The target is a 3-hydroxyacyl-[acyl-carrier-protein] dehydratase from Bacillales, an enzyme of bacterial fatty acid synthesis. The site is a largely hydrophobic surface formed by loops, helical segments and a strand, with a glutamate among the nonpolar side chains. The binder is a 75-residue helical minibinder. Every structure and binding effect described here comes from computation, and none has been measured.

Target sequence: MDDLLSVLPHRYPFLFVDRIVEKELGVWVKGYKNLSRNEWFFMNNKDATLPGMIAVEAIAQLSAFVLENNSSSLGFLASLKGVSIENQARPGDRLDLYFEVTRQRKRMLSGRGEARVNDRLIVSVEEMIIMEPA

Starting binder: MPVTREDARRALEAARRDDGDEIRRLLRELGVTDPELQEQLVYFAETYARAFGEEEAEEMLRLLVRGAQRARRLQ

Predicted complex (target, then binder):
């Protein structure tokens, strides 16, 4: 298991990535979040669905793992474009997360991302810009 | 305890002014007293004020503050 806590400052209840599955350094990263029936955002309602913006945040958290050495410097989400919420994820689903780099500069990382349940696209983001603090 | 649109707007406006102390005061008023949760929520307020449209930022921050209230931590 990757050491998520050594890279991300997020903790319960705001850590939205359970595991990094696979990556090609500097190119793309895959991970997932299991959507427990007890997650706070389902409000103890089995008919609830995942708020799409939590999936967006999960993709942003995932993006921190695409580069090798970010544990001492927390990037921040600077811009989102093209957020599309296509389908609903539900309690019990596994949310599969994907982030792909489209451009990298010395203090900026730009990419696109998706969240899926099996073959079904839940959320996509056309452009996500992550910036290093000064 | 309910989290209103005005609560979220206040926090986001404070974030735009770099006024983390105002955000922490609001969080205490809303029953979020755990410093680690407060610091995470300050981070989110600052991030969303910068990266999201105003309505989306308000909606998301309300949701996250509700999550913090339910977490009932902390210490």
């Amino acid at each position: 298991m990757d050491d998520l806590l050594s890279v991300l400052p997020h903790r319960y209840p705001f850590l939205f990535v359970d595991r990094i599955v696979e990556k090609e350094l500097g190119v793309w990263v895959k991970g997932y979040k299991n959507l427990s029936r007890n997650e706070w955002f389902f409000m103890n309602n089995k008919d609830a669905t995942l708020p799409g913006m939590i999936a967006v945040e999960a993709i942003a958290q995932l993006s921190a793992f695409v580069l090798e050495n970010n544990s001492s410097s927390l990037g921040f989400l600077a811009s989102l474009k093209g957020v599309s919420i296509e389908n609903q994820a539900r309690p019990g689903d596994r949310l599969d997360l994907y982030f792909e780099v489209t451009r990298q500069r010395k203090r900026m990382l730009s990419g696109r991302g998706e969240a899926r349940v099996n073959d079904r696209l839940i959320v996509s983001v056309e452009e996500m810009i992550i910036m290093e603090p000064a | 305890m309910p989290v209103t649109r005005e609560d979220a707007r206040r926090a986001l406006e404070a974030a735009r002014r770099d006024d983390g102390d105002e955000i922490r005061r609001l969080l205490r008023e809303l029953g979020v007293t755990d410093p680690e949760l407060q610091e995470q929520l300050v981070y989110f307020a600052e991030t969303y004020a910068r990266a999201f449209g105003e309505e989306e930022a308000e909606e998301m921050l309300r949701l996250l503050v509700r999550g913090a209230q339910r977490a009932r931590r902390l210490q």

The binder meets the target mainly through its third and fourth helices. From helix 3, Gln40, Leu41 and Phe44 gather around the target's Phe14, while Tyr48 hydrogen-bonds to the target's Glu57. From helix 4, Met60, Leu63 and Leu64 cover a patch that includes the target's Trp40, Met53 and Ile54. Each variant makes its replacements in the current lead, initially this starting design.

With V32I, predicted binding is on par with that of the starting design. Position 32 lies in a binder loop, where neither valine nor the larger isoleucine keeps in touch with the target. Elsewhere the binder's Arg70 settles against the target's Trp40, to no evident benefit, and the replacement is not kept.

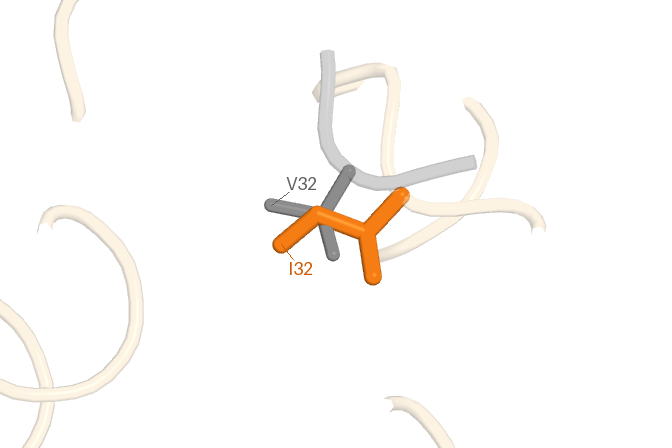
A close-up of V32I shows the old side chain in gray and the new one in orange, with no target residue (blue in these views) near enough to be drawn. Each close-up shows one of several predicted models, with close polar atoms joined by dashes; some don't hold up in repeat predictions, and the text doesn't count them.

The computed affinity of Q40E+L63F, set against the current lead, comes out even. In helix 3, Glu40 preserves the glutamine's hydrogen bond to the backbone of the target's Arg11 and adds one to His10. In helix 4, Phe63 covers the same target residues as leucine (Trp40, Pro51 and Ile54) and also reaches Phe41. The binder's Leu37, however, loses the target's Pro13. The replacements could be individually neutral or could cancel, and neither is carried forward.

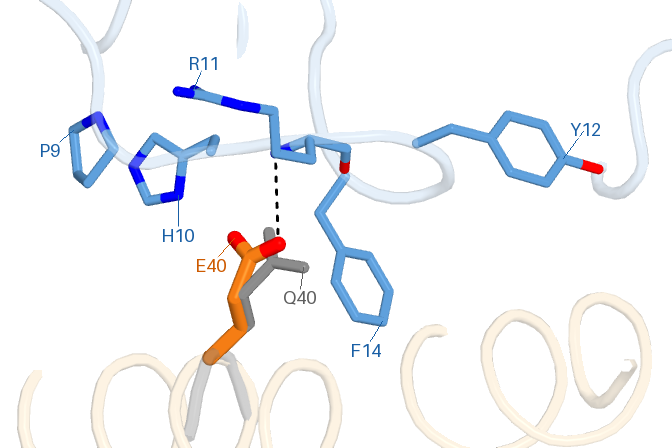
Q40E is shown with the target's Pro9, His10, Arg11, Tyr12 and Phe14.

F52M is predicted to leave the binder better able to bind the target. In the loop between helices 3 and 4, phenylalanine rests against the target's Met53 and Leu80, whereas methionine here holds only Met53. The gains appear next door, along the target's strand: the binder's Arg50 hydrogen-bonds to the backbone of Leu77, and the binder's Ala51 meets Ser79 and forms a backbone-to-backbone hydrogen bond with Leu80. A slimmer, more flexible side chain probably lets the end of helix 3 approach the strand. This variant becomes the current lead.

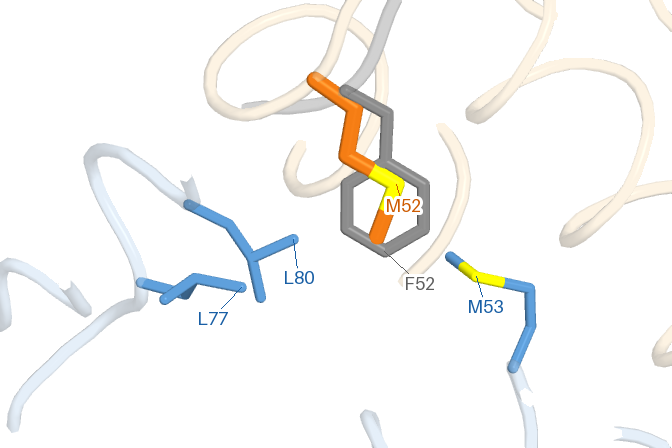
F52M is shown with the target's Met53, Leu77 and Leu80.

Expected affinity falls after M60E. The binder's Met60, in helix 4, lies against the target's Met53. Glutamate keeps that contact and adds a hydrogen bond to the backbone of the target's Gly52, but the binder adopts a different pose. The new bond may not repay the cost of bringing a charge into nonpolar surroundings.

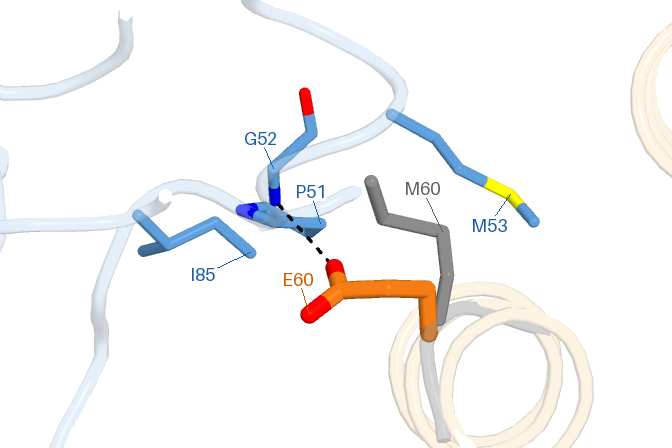
M60E is shown with the target's Pro51, Gly52, Met53 and Ile85, with the old binder laid onto the new pose.

Modelled binding after M60K is far worse than that of the current lead. Lysine also reaches the target's Met53, but the binder's Arg50 loses its hydrogen bond to the target's Leu77 backbone. Since both charges fare poorly, position 60 seems to need an uncharged, hydrophobic side chain. Methionine stays.

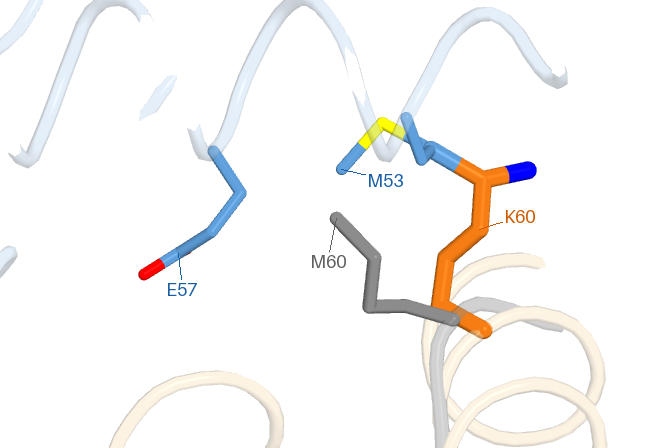
M60K is shown with the target's Met53 and Glu57.

The L64I variant comes out behind the current lead in predicted affinity. From helix 4, leucine fits among the target's aromatic Phe14, Phe16 and Trp40, while isoleucine misses Phe16. The two are equally large and similarly hydrophobic, so shape is the likely issue: isoleucine branches closer to the backbone and may fill the pocket less well. Leucine is retained.

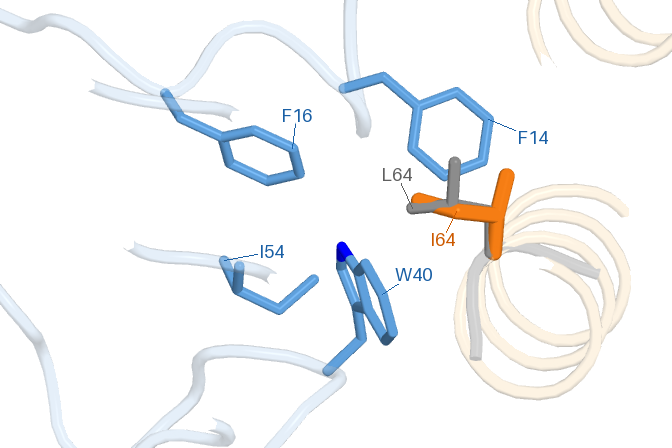
L64I is shown with the target's Phe14, Phe16, Trp40 and Ile54.

R70Y is expected to make the binder better at binding the target. Arg70, farther along helix 4, lies against the target's Trp40 and Met43 and hydrogen-bonds to the Trp40 backbone. Tyrosine gives up the bond but touches both residues, and an uncharged side chain plausibly suits these nonpolar neighbors better. Elsewhere, the binder's Met60 gains the target's Val56, and the binder's Ala68 loses the target's Phe14. Tyr70 joins the current lead.

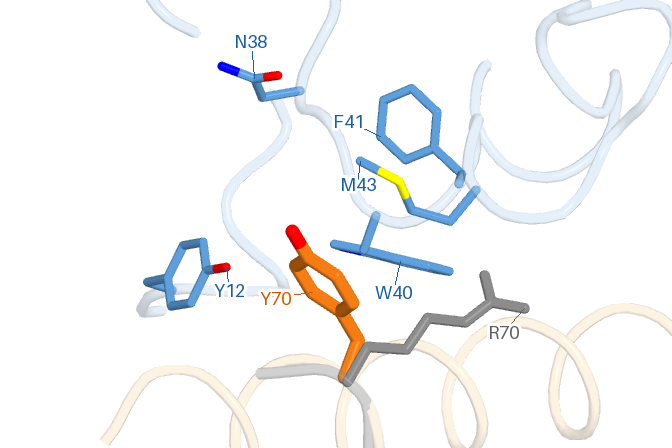
R70Y is shown with the target's Tyr12, Asn38, Trp40, Phe41 and Met43.

Computed affinity improves after E56D+R72Q. Both positions are in helix 4. Glu56 only grazes the target's Met53 and Val83, whereas the shorter aspartate sits against Met53. Position 72 makes no lasting contact with the target as either arginine or glutamine. This variant alone cannot apportion the credit, and both replacements go forward.

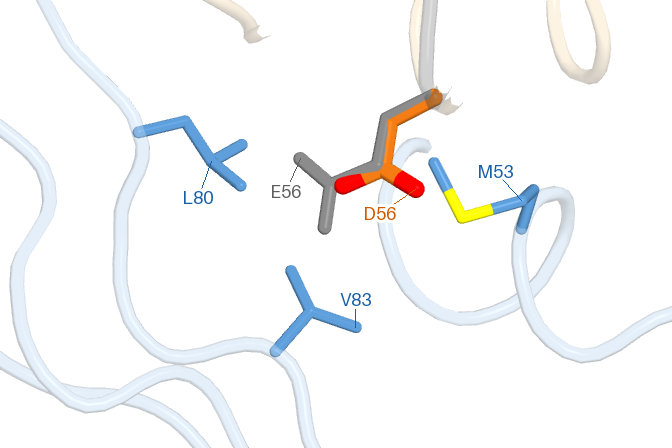
E56D is shown with the target's Met53, Leu80 and Val83.

With D56E, predicted binding matches that of the current lead. The restored glutamate again just brushes the target's Met53 and Val83. The binder's Met52, which in the current lead also reaches the target's Leu80, loses that contact, and the binder's Met60 loses the target's Val56. Because undoing E56D costs nothing evident, R72Q may account for the earlier gain, although the contacts do not explain how. Asp56 remains.

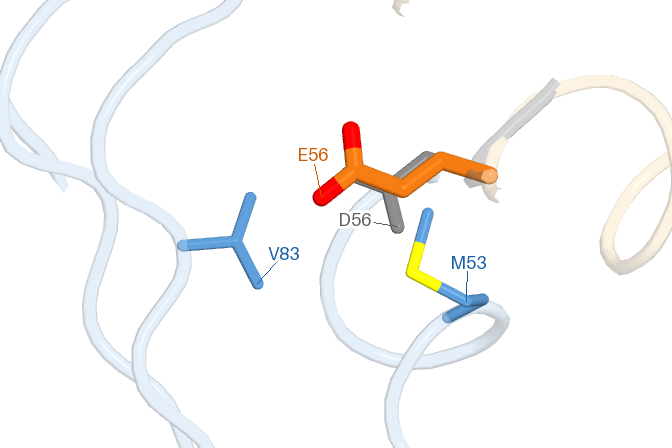
D56E is shown with the target's Met53 and Val83.

Set against the current lead, D56F comes out level in modelled affinity. The ring touches the target's Met53 and Val83, and the binder's Leu63 and Ala68 pick up the target's Trp40 and Phe14, respectively. In exchange, the binder's Met52 loses the target's Met53, and its Met60 loses the target's Val56 and Glu57. The added bulk seems merely to redistribute contacts, and it is not adopted.

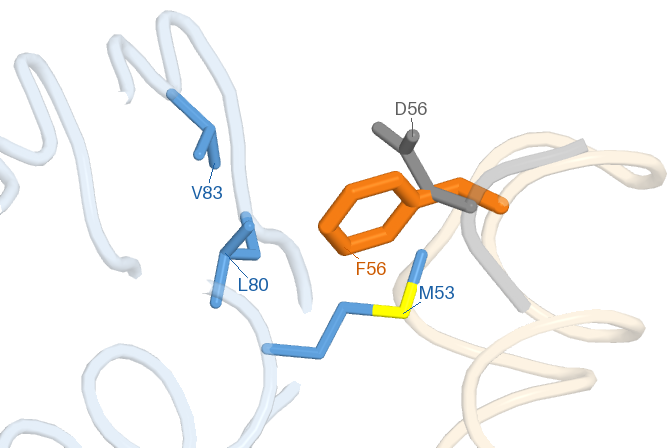
D56F is shown with the target's Met53, Leu80 and Val83.

L41V is predicted to leave the binder just as able to bind the target. Like leucine, the smaller valine reaches the target's Phe14 from helix 3, which may be all this position needs. The binder's Ala68 gains the target's Phe14 and its Leu74 gains the target's Tyr12, while its Leu64 slips off the target's Trp40. The current lead keeps leucine.

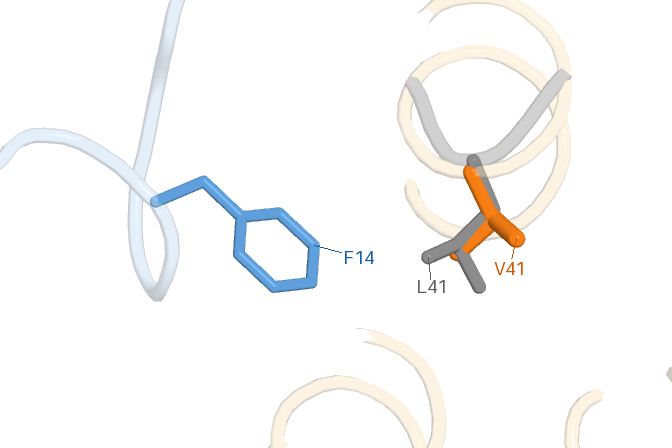
L41V is shown with the target's Phe14.

Expected affinity is reduced after M52I. Methionine spans the target's Met53 and Leu80, but isoleucine reaches only Leu80. The binder's Arg50 loses the target's Phe76 and its hydrogen bond to the Leu77 backbone, and the binder's Ala51 loses the target's Ser79. New contacts with the target's Phe76, Ala78 and Trp40 do not appear to compensate. Methionine has now outperformed both a ring and a branched side chain, suggesting that a flexible, unbranched one best accommodates the approach to the strand. It stays.

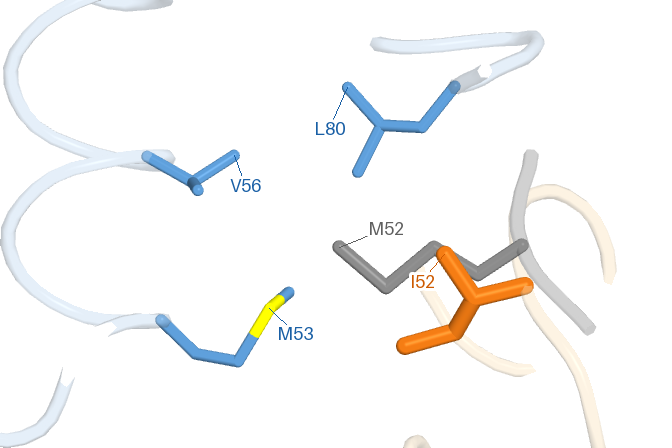
M52I is shown with the target's Met53, Val56 and Leu80.

Computed binding after Y48M is far worse than that of the current lead. Tyr48 extends from helix 3 to hydrogen-bond with the target's Glu57. Methionine has no hydroxyl to offer and makes no persistent contact with the target. Helix 4 also loosens, as the binder's Asp56 and Glu59 lose the target's Met53 and its Met60 loses the target's Val56, despite new contacts with the target's His10 and Phe14 elsewhere. Tyrosine, which is retained, probably both anchors the binder and satisfies a carboxylate that would otherwise be covered without a partner.

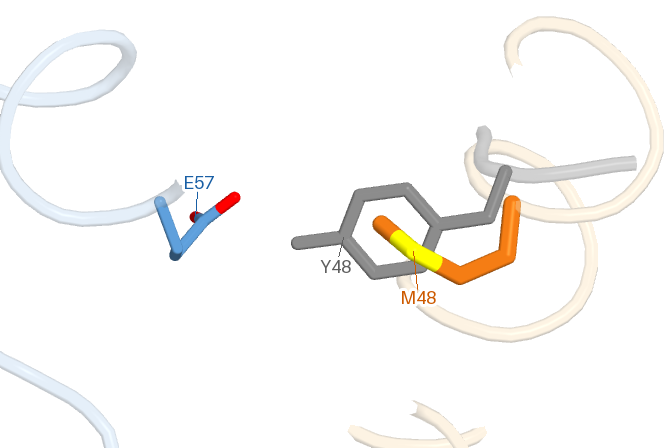
Y48M is shown with the target's Glu57.

The predicted affinity of Y43G comes out ahead of the current lead. Tyr43, in helix 3, only skims the target's His10, and glycine makes no regular contact at all. The contacts do not explain the gain, especially as glycine usually destabilizes a helix, though removing a bulky ring from the rim might ease the fit. Gly43 is carried forward.

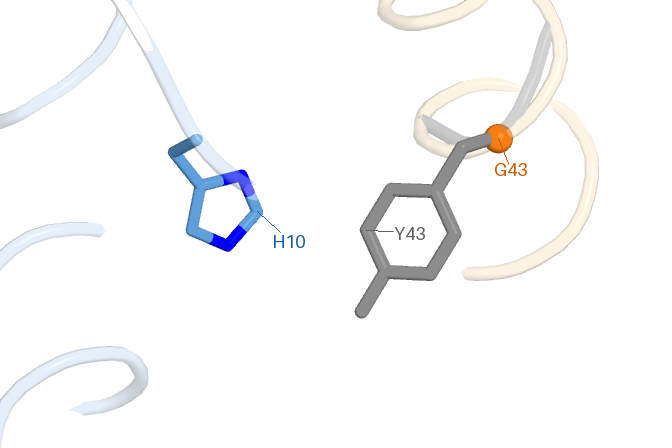
Y43G is shown with the target's His10.

L64E is expected to leave the binder far less able to bind the target. Leucine nestles among the target's Phe14, Phe16 and Trp40, but with glutamate the binder cannot be placed reliably, so no new contacts can be described. Burying a negative charge in an aromatic pocket, close to the target's own Glu57, is the likely problem. Leu64 stays.

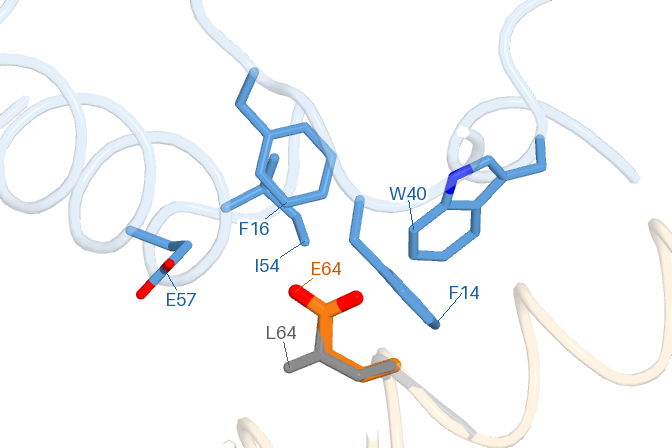
L64E is shown with the target's Phe14, Phe16, Trp40, Ile54 and Glu57, with the variant laid onto the earlier design's pose.

Modelled affinity is essentially unchanged after Y70L. Leucine keeps the target's Trp40 but no longer reaches Met43. That suggests a hydrophobic contact with Trp40 matters more here than an aromatic ring or its extra reach. The current lead keeps tyrosine.

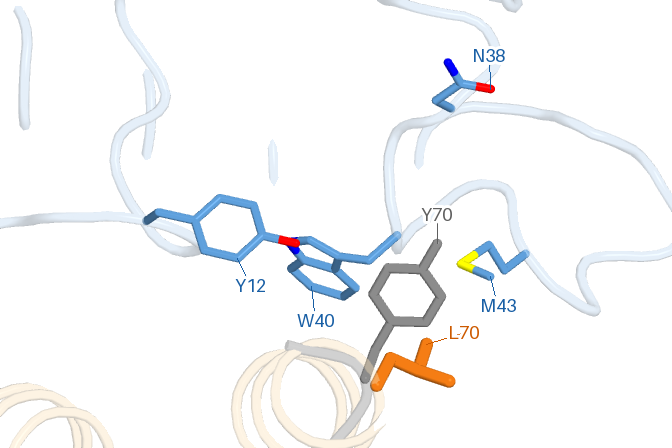
Y70L is shown with the target's Tyr12, Asn38, Trp40 and Met43.

The best design overall carries Y43G+F52M+E56D+R70Y+R72Q. It is predicted to bind far better than the starting design, and its interface is modelled with confidence.

Final binder: MPVTREDARRALEAARRDDGDEIRRLLRELGVTDPELQEQLVGFAETYARAMGEEDAEEMLRLLVRGAQYAQRLQ

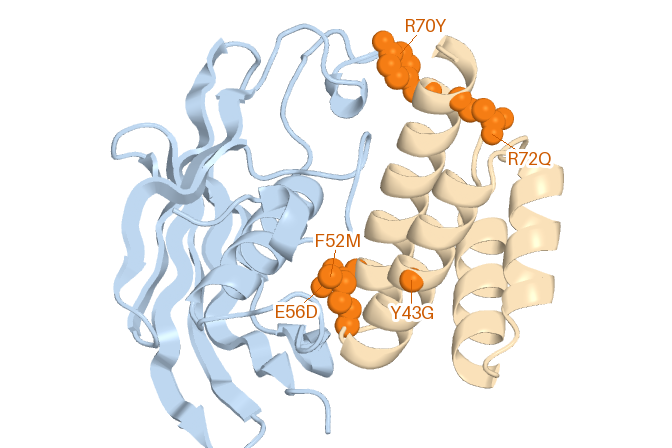
The whole final complex is shown with the target in pale blue, the binder in pale orange and the side chains that differ from the start as orange spheres.

For this target, the predictions favor a hydrophobic binding face with a well-placed polar anchor. On the binder, that means tyrosine at 48 to pair with the target's Glu57, leucine at 64 to fill the pocket of Phe14, Phe16 and Trp40, and methionine at 60 against Met53. Methionine at binder position 52 appears to let Arg50 and Ala51 hydrogen-bond to the target's strand at Leu77 and Leu80, while position 70 does well with tyrosine or leucine against the target's Trp40. The binder's Gln40 and Phe44 remain against the target's Phe14 in the final design, though neither was replaced on its own.

Binder positions 32, 41 and 56 tolerate the alternatives tried, and glycine at 43 and probably glutamine at 72 are favored for reasons the contacts leave unclear. The predictions argue against charge at 60 or 64, against isoleucine at 52 or 64, and against giving up the tyrosine that meets the target's Glu57.